The target is a putative pre-16S rRNA nuclease from a Marinimicrobia bacterium, possibly a single domain of it.

Target sequence: MGRVLGIDYGDVRVGLALSDELKIISSPFKTVRNEGIDKVVELIKGEVLKNDVDTIVIGVPKSLQGDVTEQTRKVLLFIDKLRNSVDVPVEEVDERFSSVEAVRVVHLKGKKAGHSKDEVNKIAASIILQTYLDSISYERER

The binder is a nanobody, numbered sequentially along its chain.

Starting sequence: QVQLQESGGGLVQAGGSLRLSCAASGSSSLIGIMGWYRQAPGKQREFVAISIVAFTLEAGSVKGRFTISRDNAKNTVYLQMNSLEPEDTAVYYCNVNRGMVQYWGQGTQVTVSA

A model of the two together, with the target as the first chain:
């Protein structure tokens, strides 16, 4: 009976999403400023305890060709530090195969669209998380 | 394997309306992420709208005119397109995410005449 925490790790902002206890539906949760990897890791450890999180899911950005970019390296470093700090599994979602890129495009062009940067980061985390939840729901059908 | 069947495209006068549908088959469980994209001739495919169980998001260029909705019992997503403009002319593609895989429909043509 645990929740899954979804993370969109960015240079300036970190978006968070939480699942329900049945691990079916993701919801945007909060956005925090990225004040350094260590502070973000400590914040996530707090959320894991407060929200009974048993799994963490993080989106991993790559180029369309699958190349490791500078942002990819920053996310992988964060994942490594987080894995060494928490007692729950940390799963990766390859962002190339999810709808999160579409949301990021809305953000880049969406100054006229009325979506705040905080809102977009939470939505991205929710898409990452929903992608994971959908993958495990198929296995439960069997 | 998820299979997508799109319908509802066609020719319409500017100011008119169309409703697109996309039915997903091959999964007995809820498909949590379904969306619409479009591609006009000579342009890259662009995002139109996405439906997640908890919320929806439409692109700014269509917000207020297009509305995405879903019927979870049928794993079907809809795009209600109102106040259509010639700039909305494109092939519209349904997209779903399932098991960390994206599935795409074959597309349905929407043509808006002046």

The target's site is largely helical, spanning parts of Ser98 to Glu141 alongside a stretch from Ile24 to Pro28. All structures and binding changes here are computed predictions, not experimental observations. Each trial edits the working design, the best so far. Edited residues are the binder's, and their contact partners are the target's.

## Trial 1

Binder Ser27 grazes Glu141, and Asn97 hydrogen-bonds to Ser99. What does S27R+N97L do?

Result: Predicted affinity holds steady, and neither edit is kept. Arg27 still only grazes Glu141, while Leu97 trades the hydrogen bond for packing on Thr131. Packing gained elsewhere may offset other lost hydrogen bonds.

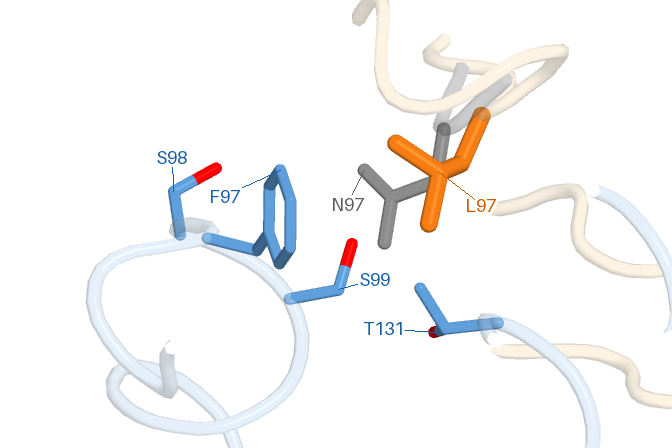
N97L near target Ser99 and Thr131, with the old side chain gray, the new orange and the target blue. Here and below, any dashes link polar atoms that lie close in one sampled model; the text counts only contacts that most of the models share.

## Trial 2

Ile31 brushes Asp134, Ile52 packs on Ile127 and Gln130, and Asn97 bonds to Ser99. How does I31S+I52N+N97Q fare?

Result: Predicted affinity rises, and this becomes the working design. Ser31 and Asn52 make only light contact, but Gln97 packs on Ser98 and hydrogen-bonds to Ser99 and Thr131. Its longer amide plausibly bridges these hydroxyls, though no edit is isolated.

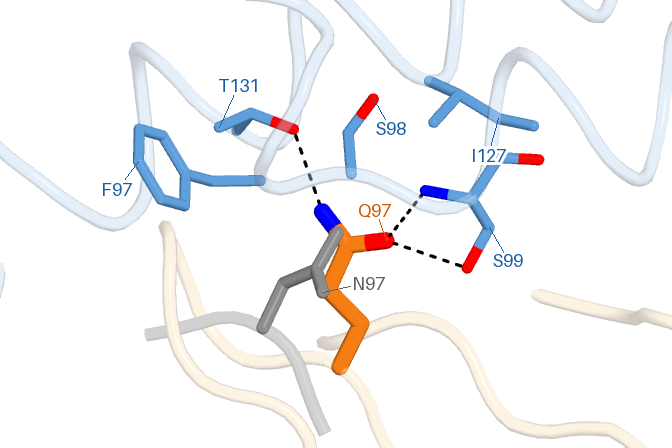
N97Q beside target Ser98, Ser99 and Thr131.

## Trial 3

Ser31 grazes Ile25 and Gln130, Val53 rests on Ile25, and Leu57 packs against Val103, Val106, His115 and Ile123. What follows from S31T+V53L+L57K?

Result: Predicted affinity falls sharply, with no reliable pose. Lysine may be a poor fit because it brings charge into a mostly nonpolar patch.

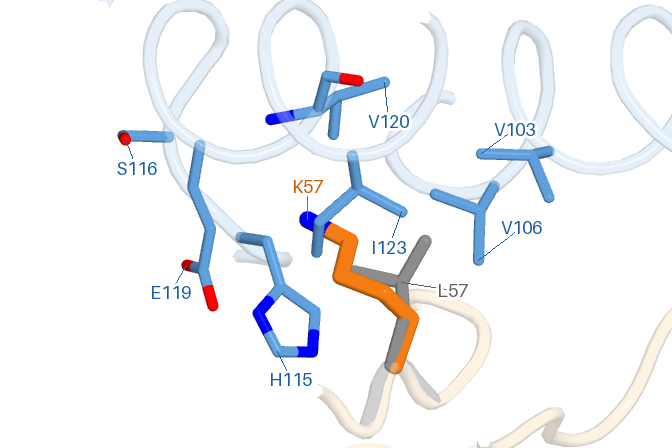
L57K overlaid on the earlier pose, near target Val103, Val106 and Ile123.

## Trial 4

Ile50 packs on Val103, Val53 on Ile25 and Leu57 on its nonpolar patch, while Gly99's backbone bonds to Asp134. What about I50M+V53T+L57D+G99L?

Result: A large fall in predicted affinity leaves the binding geometry uncertain. Burying aspartate is one likely cost among several changes.

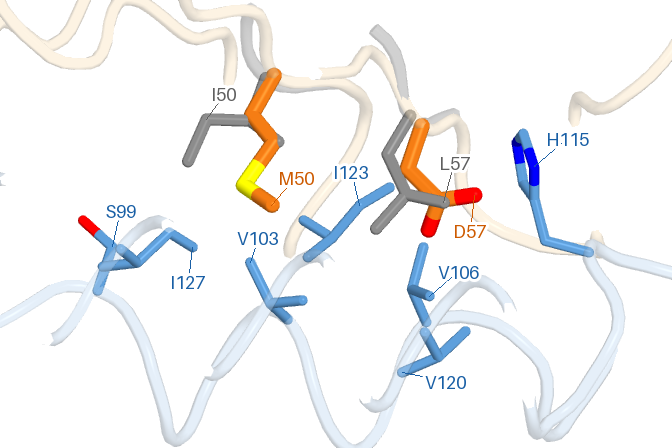
L57D and I50M overlaid on the earlier pose, near target Val103 and Ile123.

## Trial 5

Phe55 lies against Pro28, Ile123, Ser126 and Ile127. Ser31 sits lightly by Ile25, and Leu57 covers Val103. What does S31N+F55Y+L57Q bring?

Result: Predicted affinity falls steeply, and no convincing complex emerges. Tyrosine and glutamine add polar groups that may lack partners on this greasy surface.

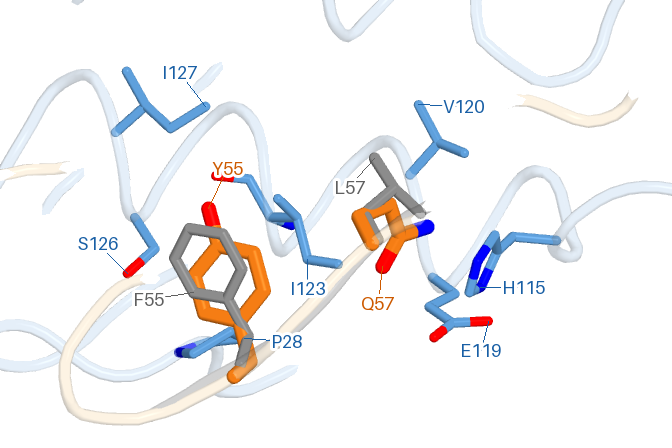
F55Y and L57Q overlaid on the earlier pose, near target Pro28 and Ile123.

## Trial 6

Ser31 grazes Ile25 and Gln130, and Glu58's backbone hydrogen-bonds to His115. How does S31I+E58Y compare?

Result: Predicted affinity is essentially unchanged, so the working design stays. Ile31 finds no lasting contact. Tyr58 keeps the bond to His115, which needs no particular side chain.

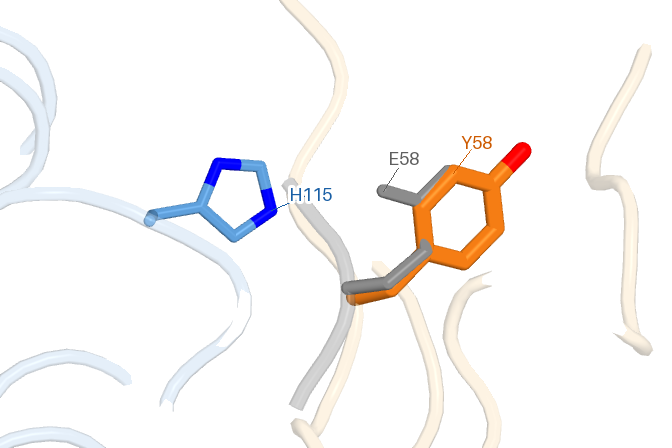
E58Y beside target His115.

## Trial 7

Phe55 and Leu57 both touch Ile123, with Pro28 and Val103 on their respective flanks. What happens with F55L+L57A?

Result: Predicted affinity falls a long way, without a dependable pose. Both replacements are nonpolar but smaller, suggesting that filling the space matters too.

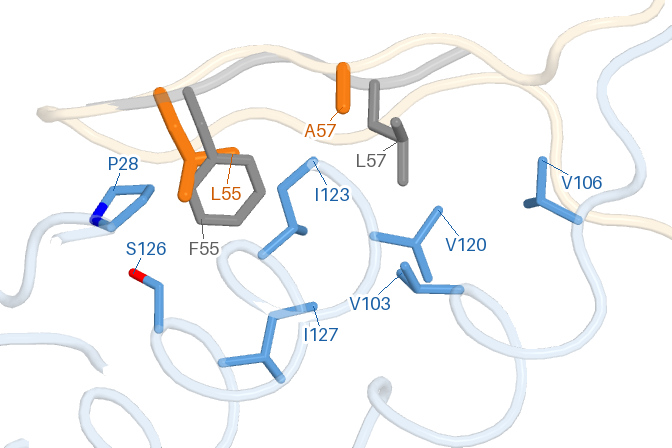
F55L and L57A near target Pro28, Val103 and Ile123.

## Trial 8

Ile50 contacts Val103, Asn52 skims Ser26, Ser126 and Gln130, and Glu58 bonds to His115. What comes of I50R+N52V+E58I?

Result: The fall in predicted affinity is large, and the binder's placement is unresolved. Arginine may be too long and charged to sit against Val103.

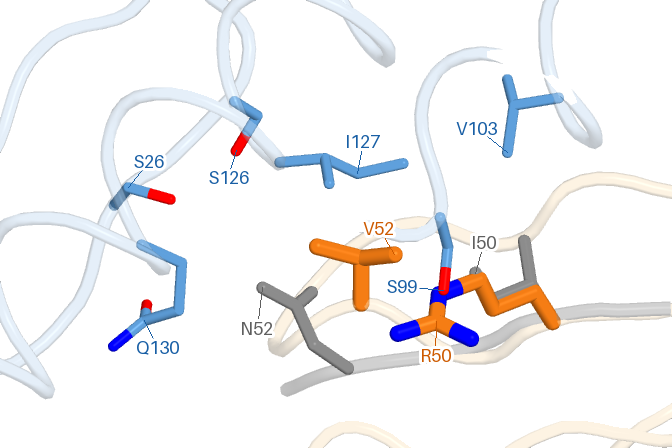
I50R and N52V overlaid on the earlier pose, near target Ser26 and Val103.

## Trial 9

Ala54 packs on Ser27, Phe55 spans Pro28 to Ile127, Glu58 bonds to His115, and Arg98 brushes Asp134. What does A54M+F55M+E58Q+R98Y do?

Result: Predicted affinity falls heavily, with no trustworthy pose. Methionines could crowd position 54 and poorly replace the flat ring at 55.

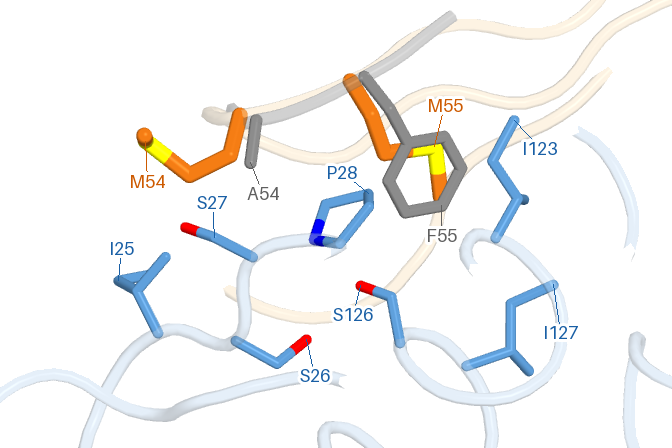
F55M and A54M near target Ser27, Pro28 and Ile127.

## Trial 10

Asn52 lies close to Ser26, Ser126 and Gln130, and Gly99's backbone bonds to Asp134. How does N52R+G99Q turn out?

Result: Predicted affinity falls sharply, and the pose is uncertain. Arginine's charge and length may not suit position 52, but the edits cannot be separated.

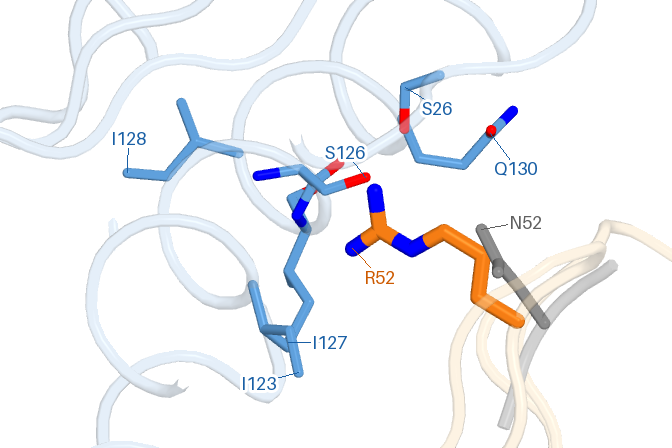
N52R overlaid on the earlier pose, near target Ser26, Ser126 and Gln130.

## Trial 11

Phe55 covers Pro28 and Ile127, and Leu57 covers Val103 and Val106. What is the effect of F55L+L57H?

Result: No reliable complex forms, and predicted affinity falls steeply. Losing the phenyl ring while adding polar histidine probably disrupts the nonpolar packing.

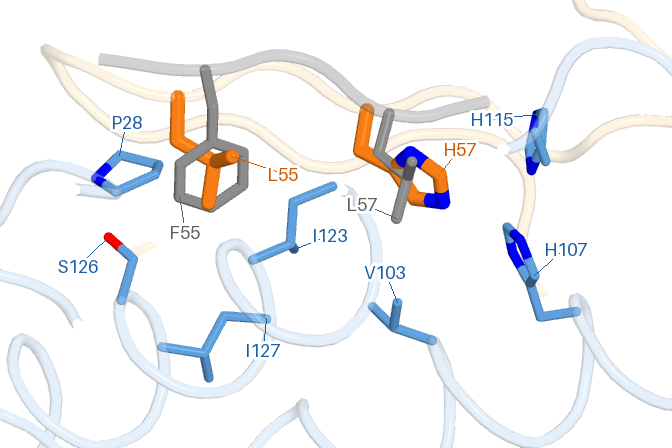
L57H and F55L near target Pro28, Val103 and Ile123.

## Trial 12

Asn52 skims Gln130 and nearby serines, Gly99 bonds to Asp134, and Met100 packs on Phe97. What does N52M+G99R+M100L give?

Result: Predicted affinity falls. Met52 packs on Ile127 and Gln130, Leu100 on Ser135, and Arg99 on Tyr138, with a salt bridge to Glu141. Losses may outweigh these gains, including binder Gln97's bond to Ser99 and binder Ile50's contact with Val103.

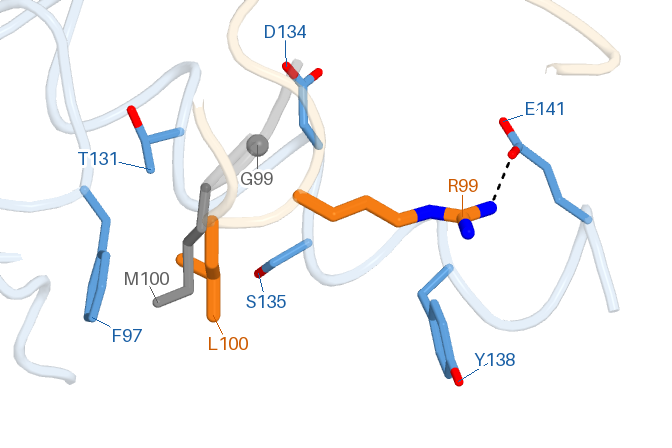
G99R and M100L near target Ser135, Tyr138 and Glu141.

## Trial 13

Phe55 packs between Pro28 and the Ile123 helix, and Gly99 bonds to Asp134. How does F55L+G99I fare?

Result: Predicted affinity falls greatly, with no settled pose. Leu57 is untouched here, which casts suspicion on losing the ring, although branched Ile99 could also strain its loop.

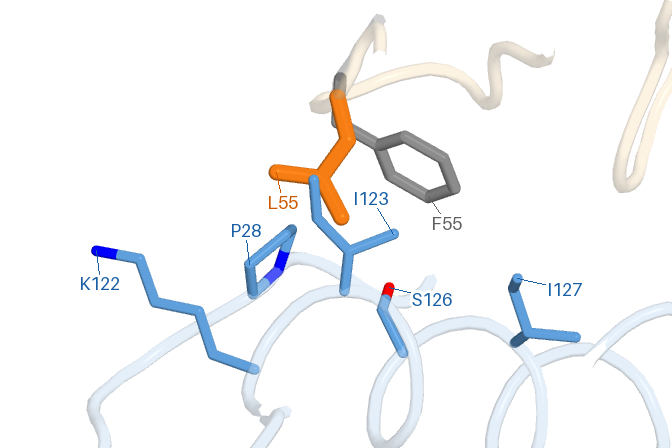
F55L overlaid on the earlier pose, near target Pro28, Ile123 and Ile127.

## Trial 14

Glu58's backbone bonds to His115, and Met100 rests on Phe97. What happens with E58Y+M100F?

Result: Predicted affinity rises, and both edits join the working design. Tyr58 retains the backbone bond, while Phe100 packs on Val93, Thr131 and Ser135. Since E58Y accompanied no gain in trial 6, the broad ring at 100 is the likelier contributor.

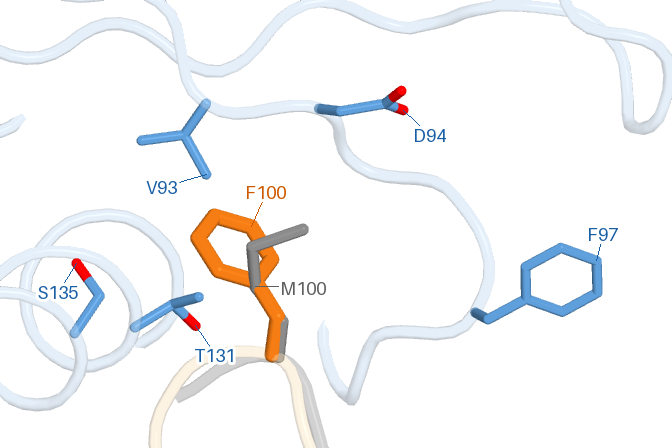
M100F near target Val93, Thr131 and Ser135.

## Trial 15

Ile33 packs on Ile127 and Gln130, Gln97 bonds to Ser99 and Thr131, and Phe100 covers Val93, Thr131 and Ser135. What about I33T+Q97E+F100I?

Result: A large fall in predicted affinity comes with an unreliable pose. Glutamate cannot donate hydrogen bonds as glutamine does, and the smaller side chains probably cover less surface.

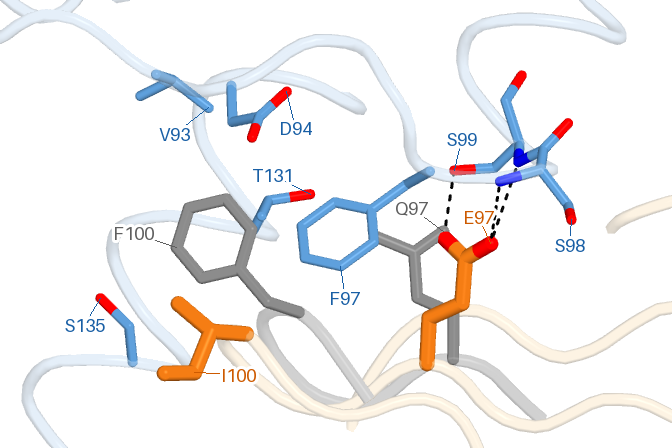
Q97E and F100I near target Val93, Ser99 and Thr131.

## Trial 16

Leu57 packs on Val103, His115 and Ile123, while Arg98 grazes Asp134 and Glu141. What does L57W+R98K do?

Result: Predicted affinity falls sharply. Trp57 keeps those partners and adds Glu119 and Val120, Lys98 only grazes Asp134, and binder Phe47 loses Ala102. Tryptophan's bulk may shift the binder despite the wider contact.

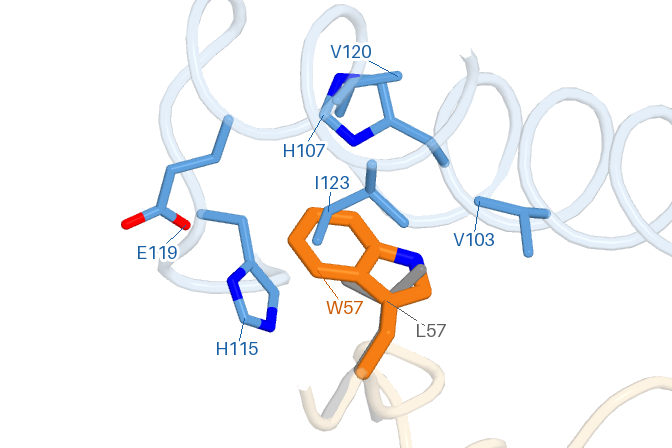
L57W near target Val103, His115, Glu119 and Val120.

## Trial 17

Leu30 has no lasting partner, Gly32 brushes Asp134, Val53 packs on Ile25, and Gln102 skims Phe97, Ser98 and Ser99. What follows from L30R+G32P+V53G+Q102E?

Result: Predicted affinity rises, and all these edits are carried forward. Arg30 packs on Ile24, and Glu102 packs on Phe97 and Ser98, hydrogen-bonding to the latter. Pro32 and Gly53 make slight contact but may reshape their loops, as binder Ser31 now packs on Ile25 and bonds to Gln130. Credit cannot be assigned singly.

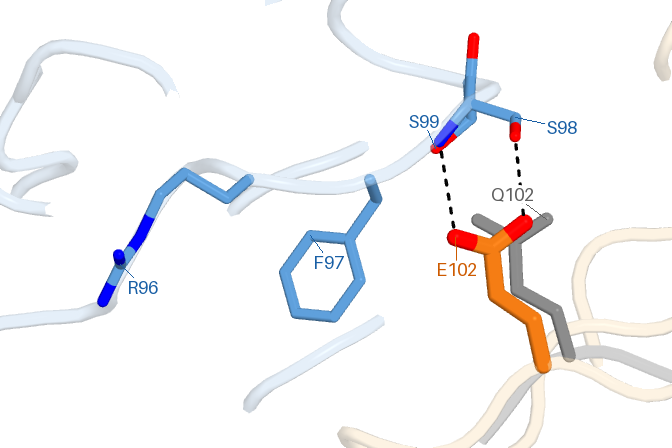
Q102E beside target Phe97, Ser98 and Ser99.

## Trial 18

Gly53 grazes Ile25, Leu57 fills its patch, Tyr58 bonds to His115, and Phe100 packs on Phe97, Thr131 and Ser135. How does G53S+L57I+Y58H+F100R compare?

Result: Predicted affinity falls steeply. Ser53 still grazes Ile25, but Ile57 loses Val103 and Ile123, His58 loses the backbone bond, and Arg100 keeps only Phe97. Thinner packing is the likely cause, and isoleucine's branching may fit less well than leucine's.

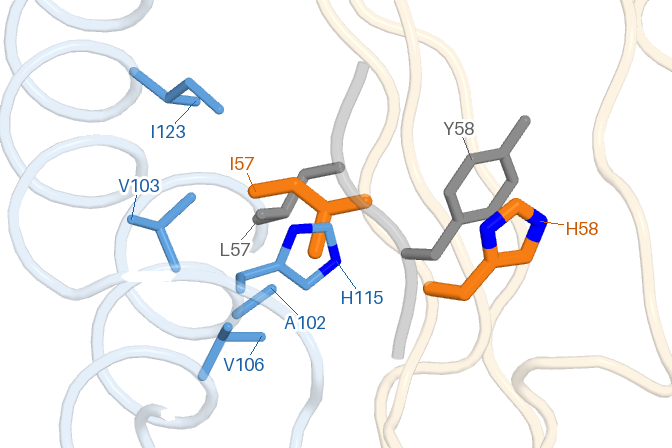
L57I and Y58H near target Val103, Val106 and His115.

## What the target wants

The best design is that of trial 17, with predicted affinity far above the start and a confidently modelled interface. It carries L30R+I31S+G32P+I52N+V53G+E58Y+N97Q+M100F+Q102E.

Final sequence: QVQLQESGGGLVQAGGSLRLSCAASGSSSRSPIMGWYRQAPGKQREFVAISNGAFTLYAGSVKGRFTISRDNAKNTVYLQMNSLEPEDTAVYYCNVQRGFVEYWGQGTQVTVSA

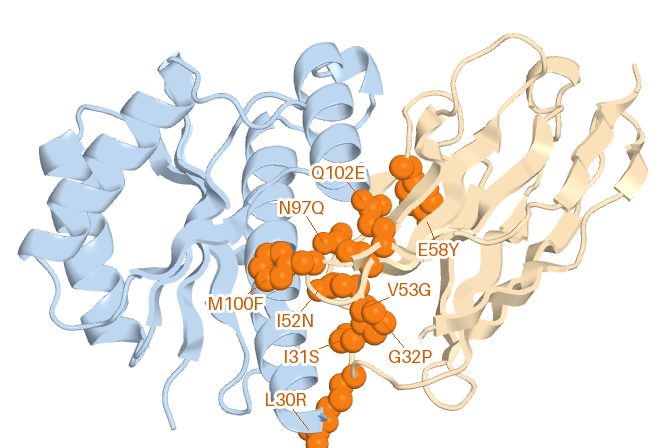
The final complex, target pale blue and binder pale orange, with side chains changed from the start as orange spheres.

The predictions favor a closely fitted nonpolar center: binder Phe55 against target Pro28, Ile123 and Ile127, and binder Leu57 against target Val103, Val106 and His115. Every variant altering either shows a large predicted loss, though always alongside other edits. Binder Ile33 and Phe47 extend this packing, and an aromatic ring at binder position 100 suits target Phe97, Thr131 and Ser135.

Around that center, they favor matched polar groups. In the final model, binder Gln97 bonds to target Ser99 and Thr131, binder Asn52 to target Ser26 and Gln130, and binder Glu102 to target Ser98, while binder Arg98 pairs with target Glu141. They disfavor charge, added polarity or altered shape at binder positions 55 and 57, and bulky replacements for binder Gly99 appear only in variants predicted to bind more weakly.